# Shaping a nanobody against a reductase C-terminal domain-containing protein

The target, from Actinomycetes: MPNPVPGSPAAERIRLESVNNAIEHAKVAAYSLMGRSEEYAGIPWFWSNQGDIKLQIAGLSTGYDQTVVRHDTERGKFSVLYYRDGQIIAADCANSPLDFMAVKQALSKGKNIDADAAADVSTMLKTLIA

The starting nanobody: QVQLQESGGGLVQAGGSLRLSCAASGYTFNINVMGWYRQAPGKEREFVAAIDYDGDTDYADSVKGRFTISRDNAKNTVYLQMNSLKPEDTAVYYCAAHDYRLPDYGYWGQGTQVTVSS

In silico complex, binder last:
Amino acid sequence: MPNPVPGSPAAERIRLESVNNAIEHAKVAAYSLMGRSEEYAGIPWFWSNQGDIKLQIAGLSTGYDQTVVRHDTERGKFSVLYYRDGQIIAADCANSPLDFMAVKQALSKGKNIDADAAADVSTMLKTLIA
Amino acid sequence: QVQLQESGGGLVQAGGSLRLSCAASGYTFNINVMGWYRQAPGKEREFVAAIDYDGDTDYADSVKGRFTISRDNAKNTVYLQMNSLKPEDTAVYYCAAHDYRLPDYGYWGQGTQVTVSS
């Protein structure tokens, strides 16, 4: 199969699949190191560097019943927010340090980030901590 | 090792403007966010503004529309343009930098005093 033309839909899908693969790889590593993870302010967290992707994970997504995806395709930023019963419990943040810091803060303070409002990528998550 | 040096503080009348600068030096390769916090006497240090390496910004509600954070990548410097200053903006302003391998800010400057007279 020939390589996709840069900027085409096929090239964009390959780029998105590369980001998703990096996230899945980092999650497997984070969960396998469960007893050795660093707990800062009582919240588990993990970081990984997968090529040009800087991944930061806050909390444990185990038991989630809803996700919110925040994807800025122009800048290669990607976050998945995990919820249980409307309460944020974790986030996987790729090249999205402001999202990571906001979710870590919300988790550390026992606060929430409204899922419907968080779906708007143009909204900064820190403003939603309540 | 990252070192942060603030400058640009001073005394200004209410309604005036100041521009703070924070120059980062040392090993800045892993710094993914830089920002400003402030602390008034007898109060806890509070968030003011942050900018990440892609230019995304975040602001405290109390300064939105009046303060603008920006960066100059060639100089490893971030700026805080403070307009329409109020006496309640009086504080020591600290620059902070976040290494993506840490859960929170790991580096802090010495602070620069901003005093807004009525």

The target site includes strands bearing Trp45, Trp47, Asn49, Lys54 and Gln56, a nonpolar helical patch of Pro97, Leu98 and Met101, and the positively charged Arg75, Lys77, Lys104 and Lys126. Numbering is sequential along each chain and follows no antibody scheme.

All structures and binding effects here are computed rather than measured. Each mutant is built on the incumbent, the best design so far, and compared with it. Substitutions are always in the binder.

## p.Tyr100Trp

In CDR3, Tyr100 lies against target Trp47 and Lys54 and hydrogen-bonds to Asn49 and, through its backbone, Gln56. What does a larger ring do?

Prediction: Essentially no change, so the incumbent stays. Tryptophan keeps the backbone bond and covers target Trp47, Ser48, Asn49, Lys54 and Gln56. The Asn49 hydrogen bond disappears, as does one from binder His98 to target Gln56, perhaps offsetting the broader packing.

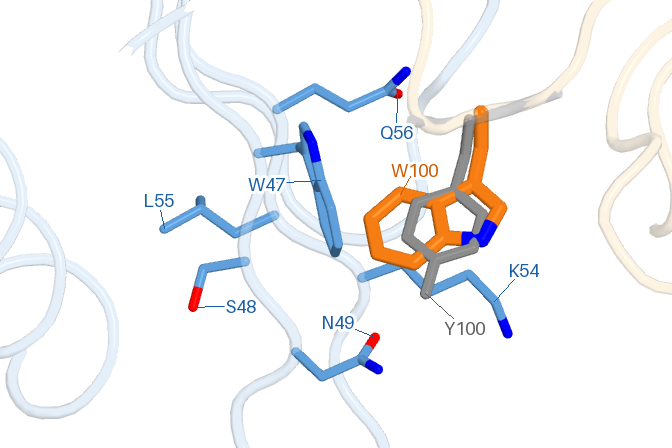
Binder p.Tyr100Trp, with the old side chain gray, the new one orange, and target residues including Trp47, Asn49 and Gln56 blue. Only one of the repeated predictions is pictured each time, with dashes for its possible hydrogen bonds; the text follows the consensus of the predictions, so the two can differ.

## p.Tyr53Phe and p.Arg101Ile

Tyr53 in CDR2 hydrogen-bonds to target Asn95 and touches Pro97, while Arg101 in CDR3 rests on target Trp47. How do nonpolar replacements fare?

Prediction: A loss. Phe53 has no stable contact, although Ile101 still meets target Trp47 and binder Asp54 adds a backbone hydrogen bond to target Arg75. Either substitution could be responsible.

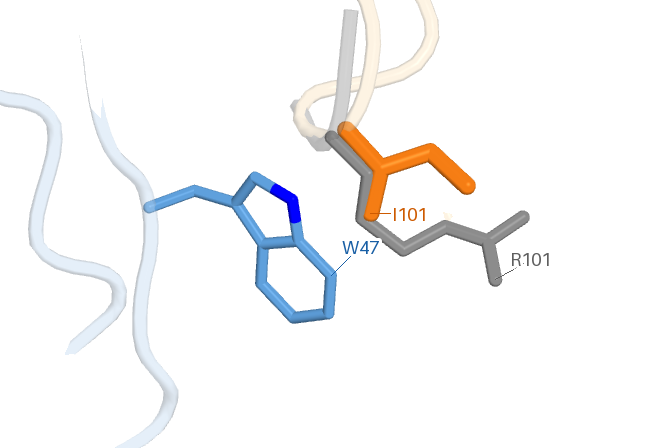
Binder p.Arg101Ile beside target Trp47.

## p.Pro103Gly and p.Tyr105Ser

Within CDR3, Pro103 contacts target Tyr40, Trp45 and Lys104, and Tyr105 covers target Met101. What happens when both shrink?

Prediction: The pair brings a loss. Gly103 only grazes the target and Ser105 loses steady contact, though binder Tyr100 adds packing against target Gln56. Less buried surface and a floppier loop are plausible causes.

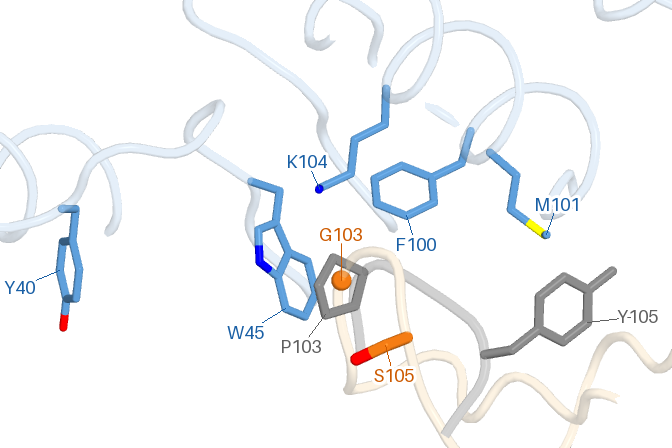
Binder p.Pro103Gly and p.Tyr105Ser with target Tyr40, Trp45, Met101 and Lys104.

## p.Pro103Asp

Pro103 touches target Lys104 as well as the Tyr40 and Trp45 rings. How does a negative charge compare?

Prediction: This mutant registers a loss. Asp103 forms a salt bridge with target Lys104 and still touches Trp45, but leaves Tyr40. The ion pair apparently cannot replace proline's rigidity and nonpolar surface.

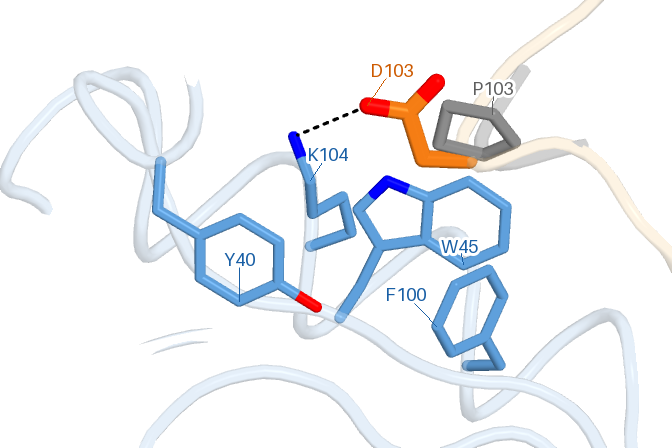
Binder p.Pro103Asp among target Tyr40, Trp45, Phe100 and Lys104.

## p.Arg101Trp and p.Pro103Val

Arg101 leans on target Trp47, and Pro103 on target Tyr40, Trp45 and Lys104. Do tryptophan and valine suit this largely aromatic surface?

Prediction: A large loss. The mutant cannot be placed reliably on the target, so contacts offer no explanation. Added bulk and the removal of proline may distort CDR3.

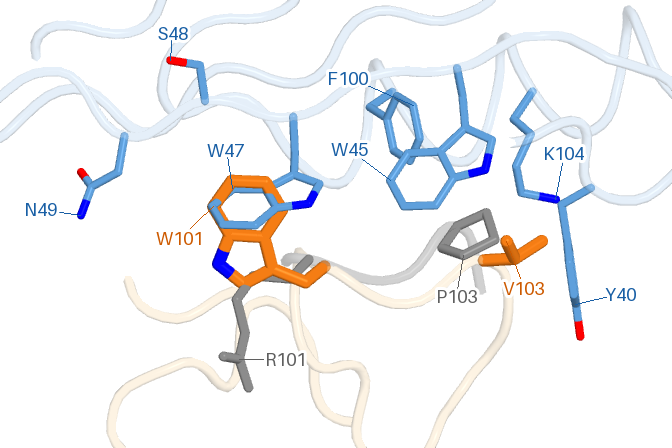
Binder p.Arg101Trp and p.Pro103Val, overlaid on the earlier pose, near target Trp45, Trp47 and Lys104.

## p.Asp56Gln

Binder Asp56, in CDR2, forms salt bridges with target Arg75 and Lys77. What follows from a longer, neutral side chain?

Prediction: A gain, and the mutant becomes the incumbent. The glutamine gives up both bridges and lies against target Lys77, Leu98 and Met124. Reaching this nonpolar surface probably outweighs the ion pairs, since a carboxylate is costly to strip of water.

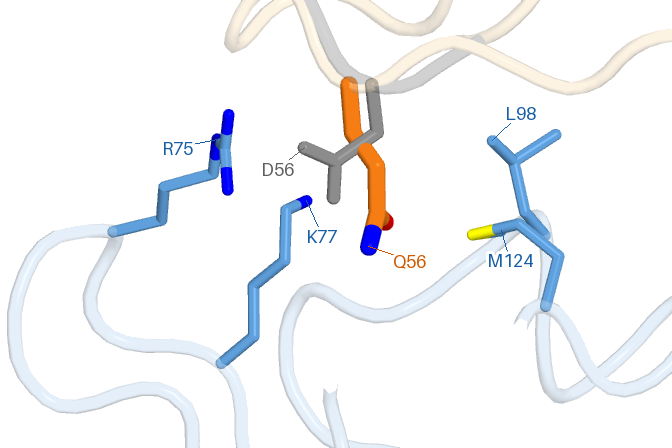
Binder p.Asp56Gln with target Arg75, Lys77, Leu98 and Met124.

## p.Asn32Tyr and p.Gln56Glu

Asn32 in CDR1 touches target Pro97, and binder Gln56 meets target Lys77, Leu98 and Met124. What comes of adding a ring and a charge?

Prediction: Together they give a loss. Tyr32 reaches target Lys54, Asn95 and Pro97. Glu56 trades target Met124 for Arg75 and sits near Asp72. Repulsion between the acids is a likely cause, though the tyrosine may contribute.

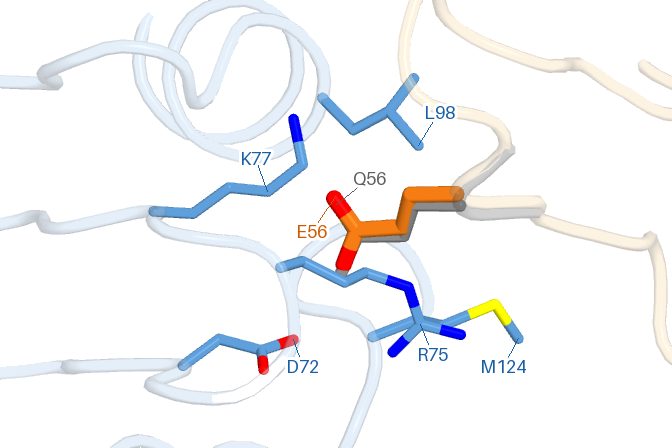
Binder p.Gln56Glu near target Asp72, Arg75, Lys77, Leu98 and Met124.

## p.Asp52Tyr and p.Leu102Tyr

Asp52 in CDR2 pairs with target Lys77 and contacts Pro97 and Leu98. Leu102 in CDR3 brushes target Trp45, Gln56 and Phe100. How do two tyrosines fare?

Prediction: The loss is large, and no dependable binding arrangement emerges. Removing the salt bridge or crowding the interface could explain it, but the substitutions' effects cannot be separated.

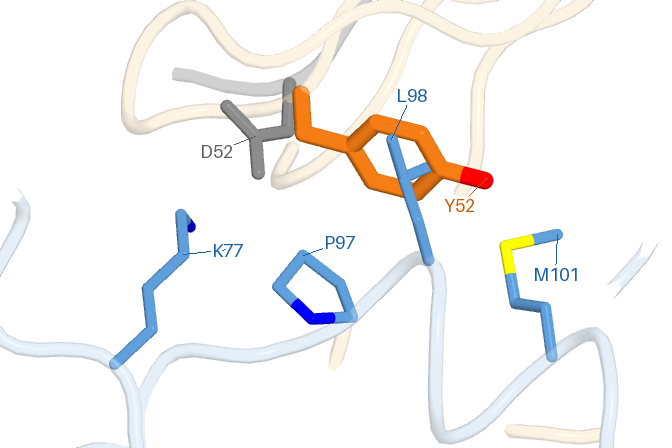
Binder p.Asp52Tyr, overlaid on the earlier pose, with target Lys77, Pro97, Leu98 and Met101.

## p.Asn32Asp and p.Tyr100Trp

Asn32 rests on target Pro97. Tyr100 contacts target Trp47, Asn49 and Lys54, with hydrogen bonds to Asn49 and Gln56. What does tryptophan do alongside a new acid?

Prediction: The pair yields a gain, and both substitutions are carried forward. Asp32 stays on target Pro97, while Trp100 spreads across the strands and keeps its backbone bond to target Gln56. Tryptophan alone is neutral in the starting design, which suggests a role for Asp32 or the combination without isolating either.

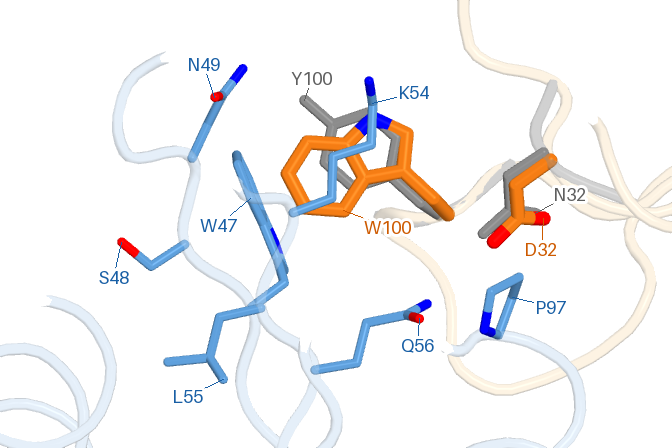
Binder p.Asn32Asp and p.Tyr100Trp with target Trp47, Asn49, Lys54, Gln56 and Pro97.

## p.Tyr53Phe and p.Arg101Leu

In this incumbent, Tyr53 has no persistent contact and Arg101 still lies on target Trp47. What if both become nonpolar?

Prediction: A large loss results. Phe53 remains unengaged, Leu101 touches target Trp47, and binder Asp58 loses its packing against target Lys126. These modest shifts do not explain the size of the effect.

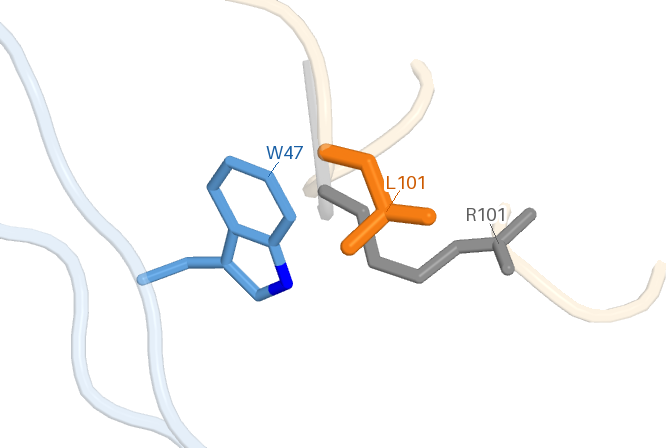
Binder p.Arg101Leu beside target Trp47.

## p.Gly55Ser and p.Leu102Phe

Gly55 in CDR2 skims target Arg75, and Leu102 skims target Trp45 and Phe100. What do larger residues bring?

Prediction: They bring a loss. Both positions remain marginal, although binder Pro103 picks up target Phe100. The contacts give no clear cause, and loop strain is one possibility.

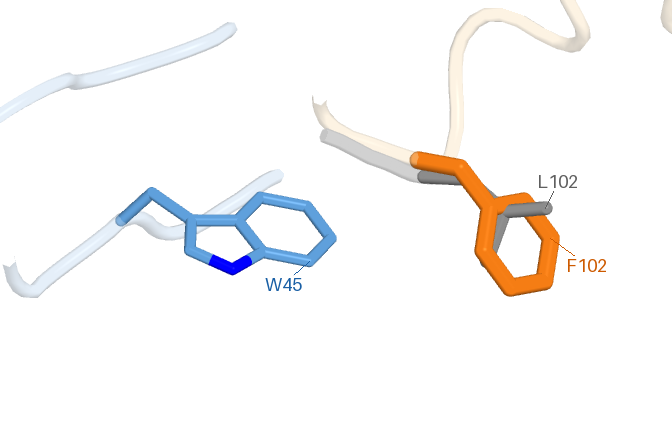
Binder p.Leu102Phe near target Trp45.

## p.Phe29Ser and p.Asp58Val

Phe29 in CDR1 has no lasting target contact, while Asp58 in CDR2 meets target Met124 and Lys126. How do serine and valine compare?

Prediction: A gain makes this mutant the incumbent. Val58 keeps both neighbours and adds target Leu98, Ser29 stays unengaged, and binder Tyr53 hydrogen-bonds to the backbone of target Asn95. Valine plausibly suits the nonpolar patch, but neither substitution is tested alone.

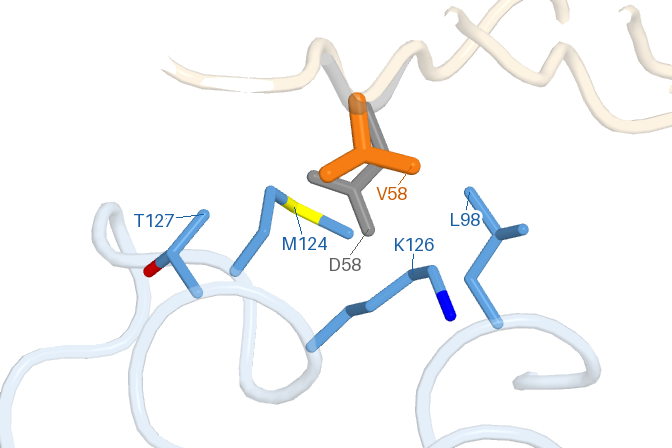
Binder p.Asp58Val with target Leu98, Met124, Lys126 and Thr127.

## p.Tyr105Phe

Tyr105 lies against target Met101. Does its hydroxyl matter?

Prediction: Little difference, and the incumbent stands. Phe105 holds the same contact, and binder Pro103 gains one with target Lys104. The ring seems to be the useful part.

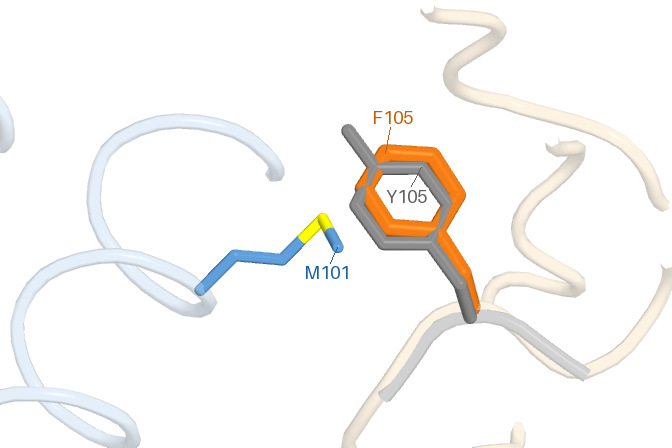
Binder p.Tyr105Phe beside target Met101.

## p.Tyr53His

Tyr53 now bonds to the backbone of target Asn95 and touches Pro97. What does a smaller, polar ring do?

Prediction: The result is about level, so tyrosine stays. His53 makes no stable contact, while binder Pro103 gains one with target Lys104. The tyrosine's contacts appear dispensable.

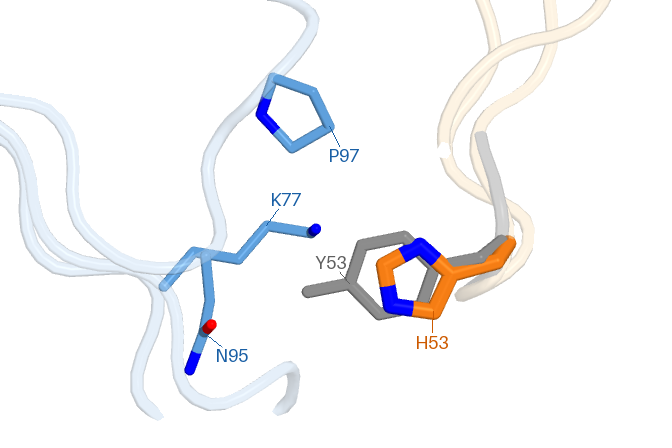
Binder p.Tyr53His with target Lys77, Asn95 and Pro97.

## p.Asp32Glu and p.Arg101Asn

Asp32 now hydrogen-bonds to target Gln56 and touches Pro97, while Arg101 rests on target Trp47. What if the first lengthens and the second becomes a short amide?

Prediction: The mutant suffers a large loss. Glu32 keeps target Pro97 and swaps the hydrogen bond for a salt bridge to Lys54. Asn101 scarcely reaches target Trp45 and Trp47. Every mutant lacking Arg101 shows a predicted loss, which suggests that arginine matters, though each carries a second substitution.

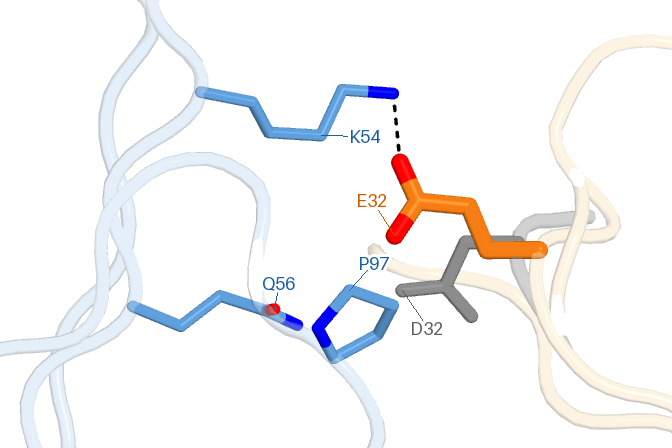
Binder p.Asp32Glu with target Lys54, Gln56 and Pro97.

## The resulting design

The best design carries p.Phe29Ser, p.Asn32Asp, p.Asp56Gln, p.Asp58Val and p.Tyr100Trp. It shows a large predicted gain over the start, with a confidently modelled interface.

Its sequence: QVQLQESGGGLVQAGGSLRLSCAASGYTSNIDVMGWYRQAPGKEREFVAAIDYDGQTVYADSVKGRFTISRDNAKNTVYLQMNSLKPEDTAVYYCAAHDWRLPDYGYWGQGTQVTVSS

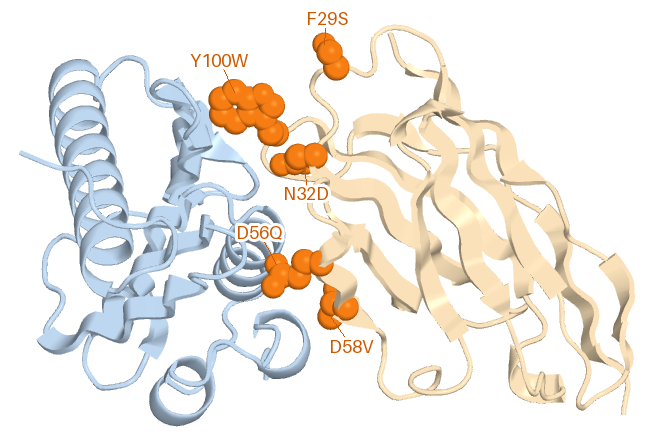
The whole final complex, with the target pale blue, the binder pale orange and the substituted side chains as orange spheres.

## What this target wants

In CDR2, the predictions favor uncharged side chains that reach target Leu98 and Met124: glutamine at binder position 56 and, less certainly, valine at 58. They disfavor an acid at 56 despite the nearby positive charges, while binder Asp52 and Asp54 remain paired with target Lys77.

Along the target's helical patch, the favored design places a short acid at binder position 32 against Pro97, with binder Val33, His98 and an aromatic ring at 105 against Met101. Across the strands, it uses a large aromatic at 100, arginine at 101 and proline at 103.

The predictions discourage replacing binder Asp52, Arg101 or Pro103, and enlarging Gly55 or Leu102. Of these, only Pro103 is tested alone, so the other cautions rest on paired substitutions.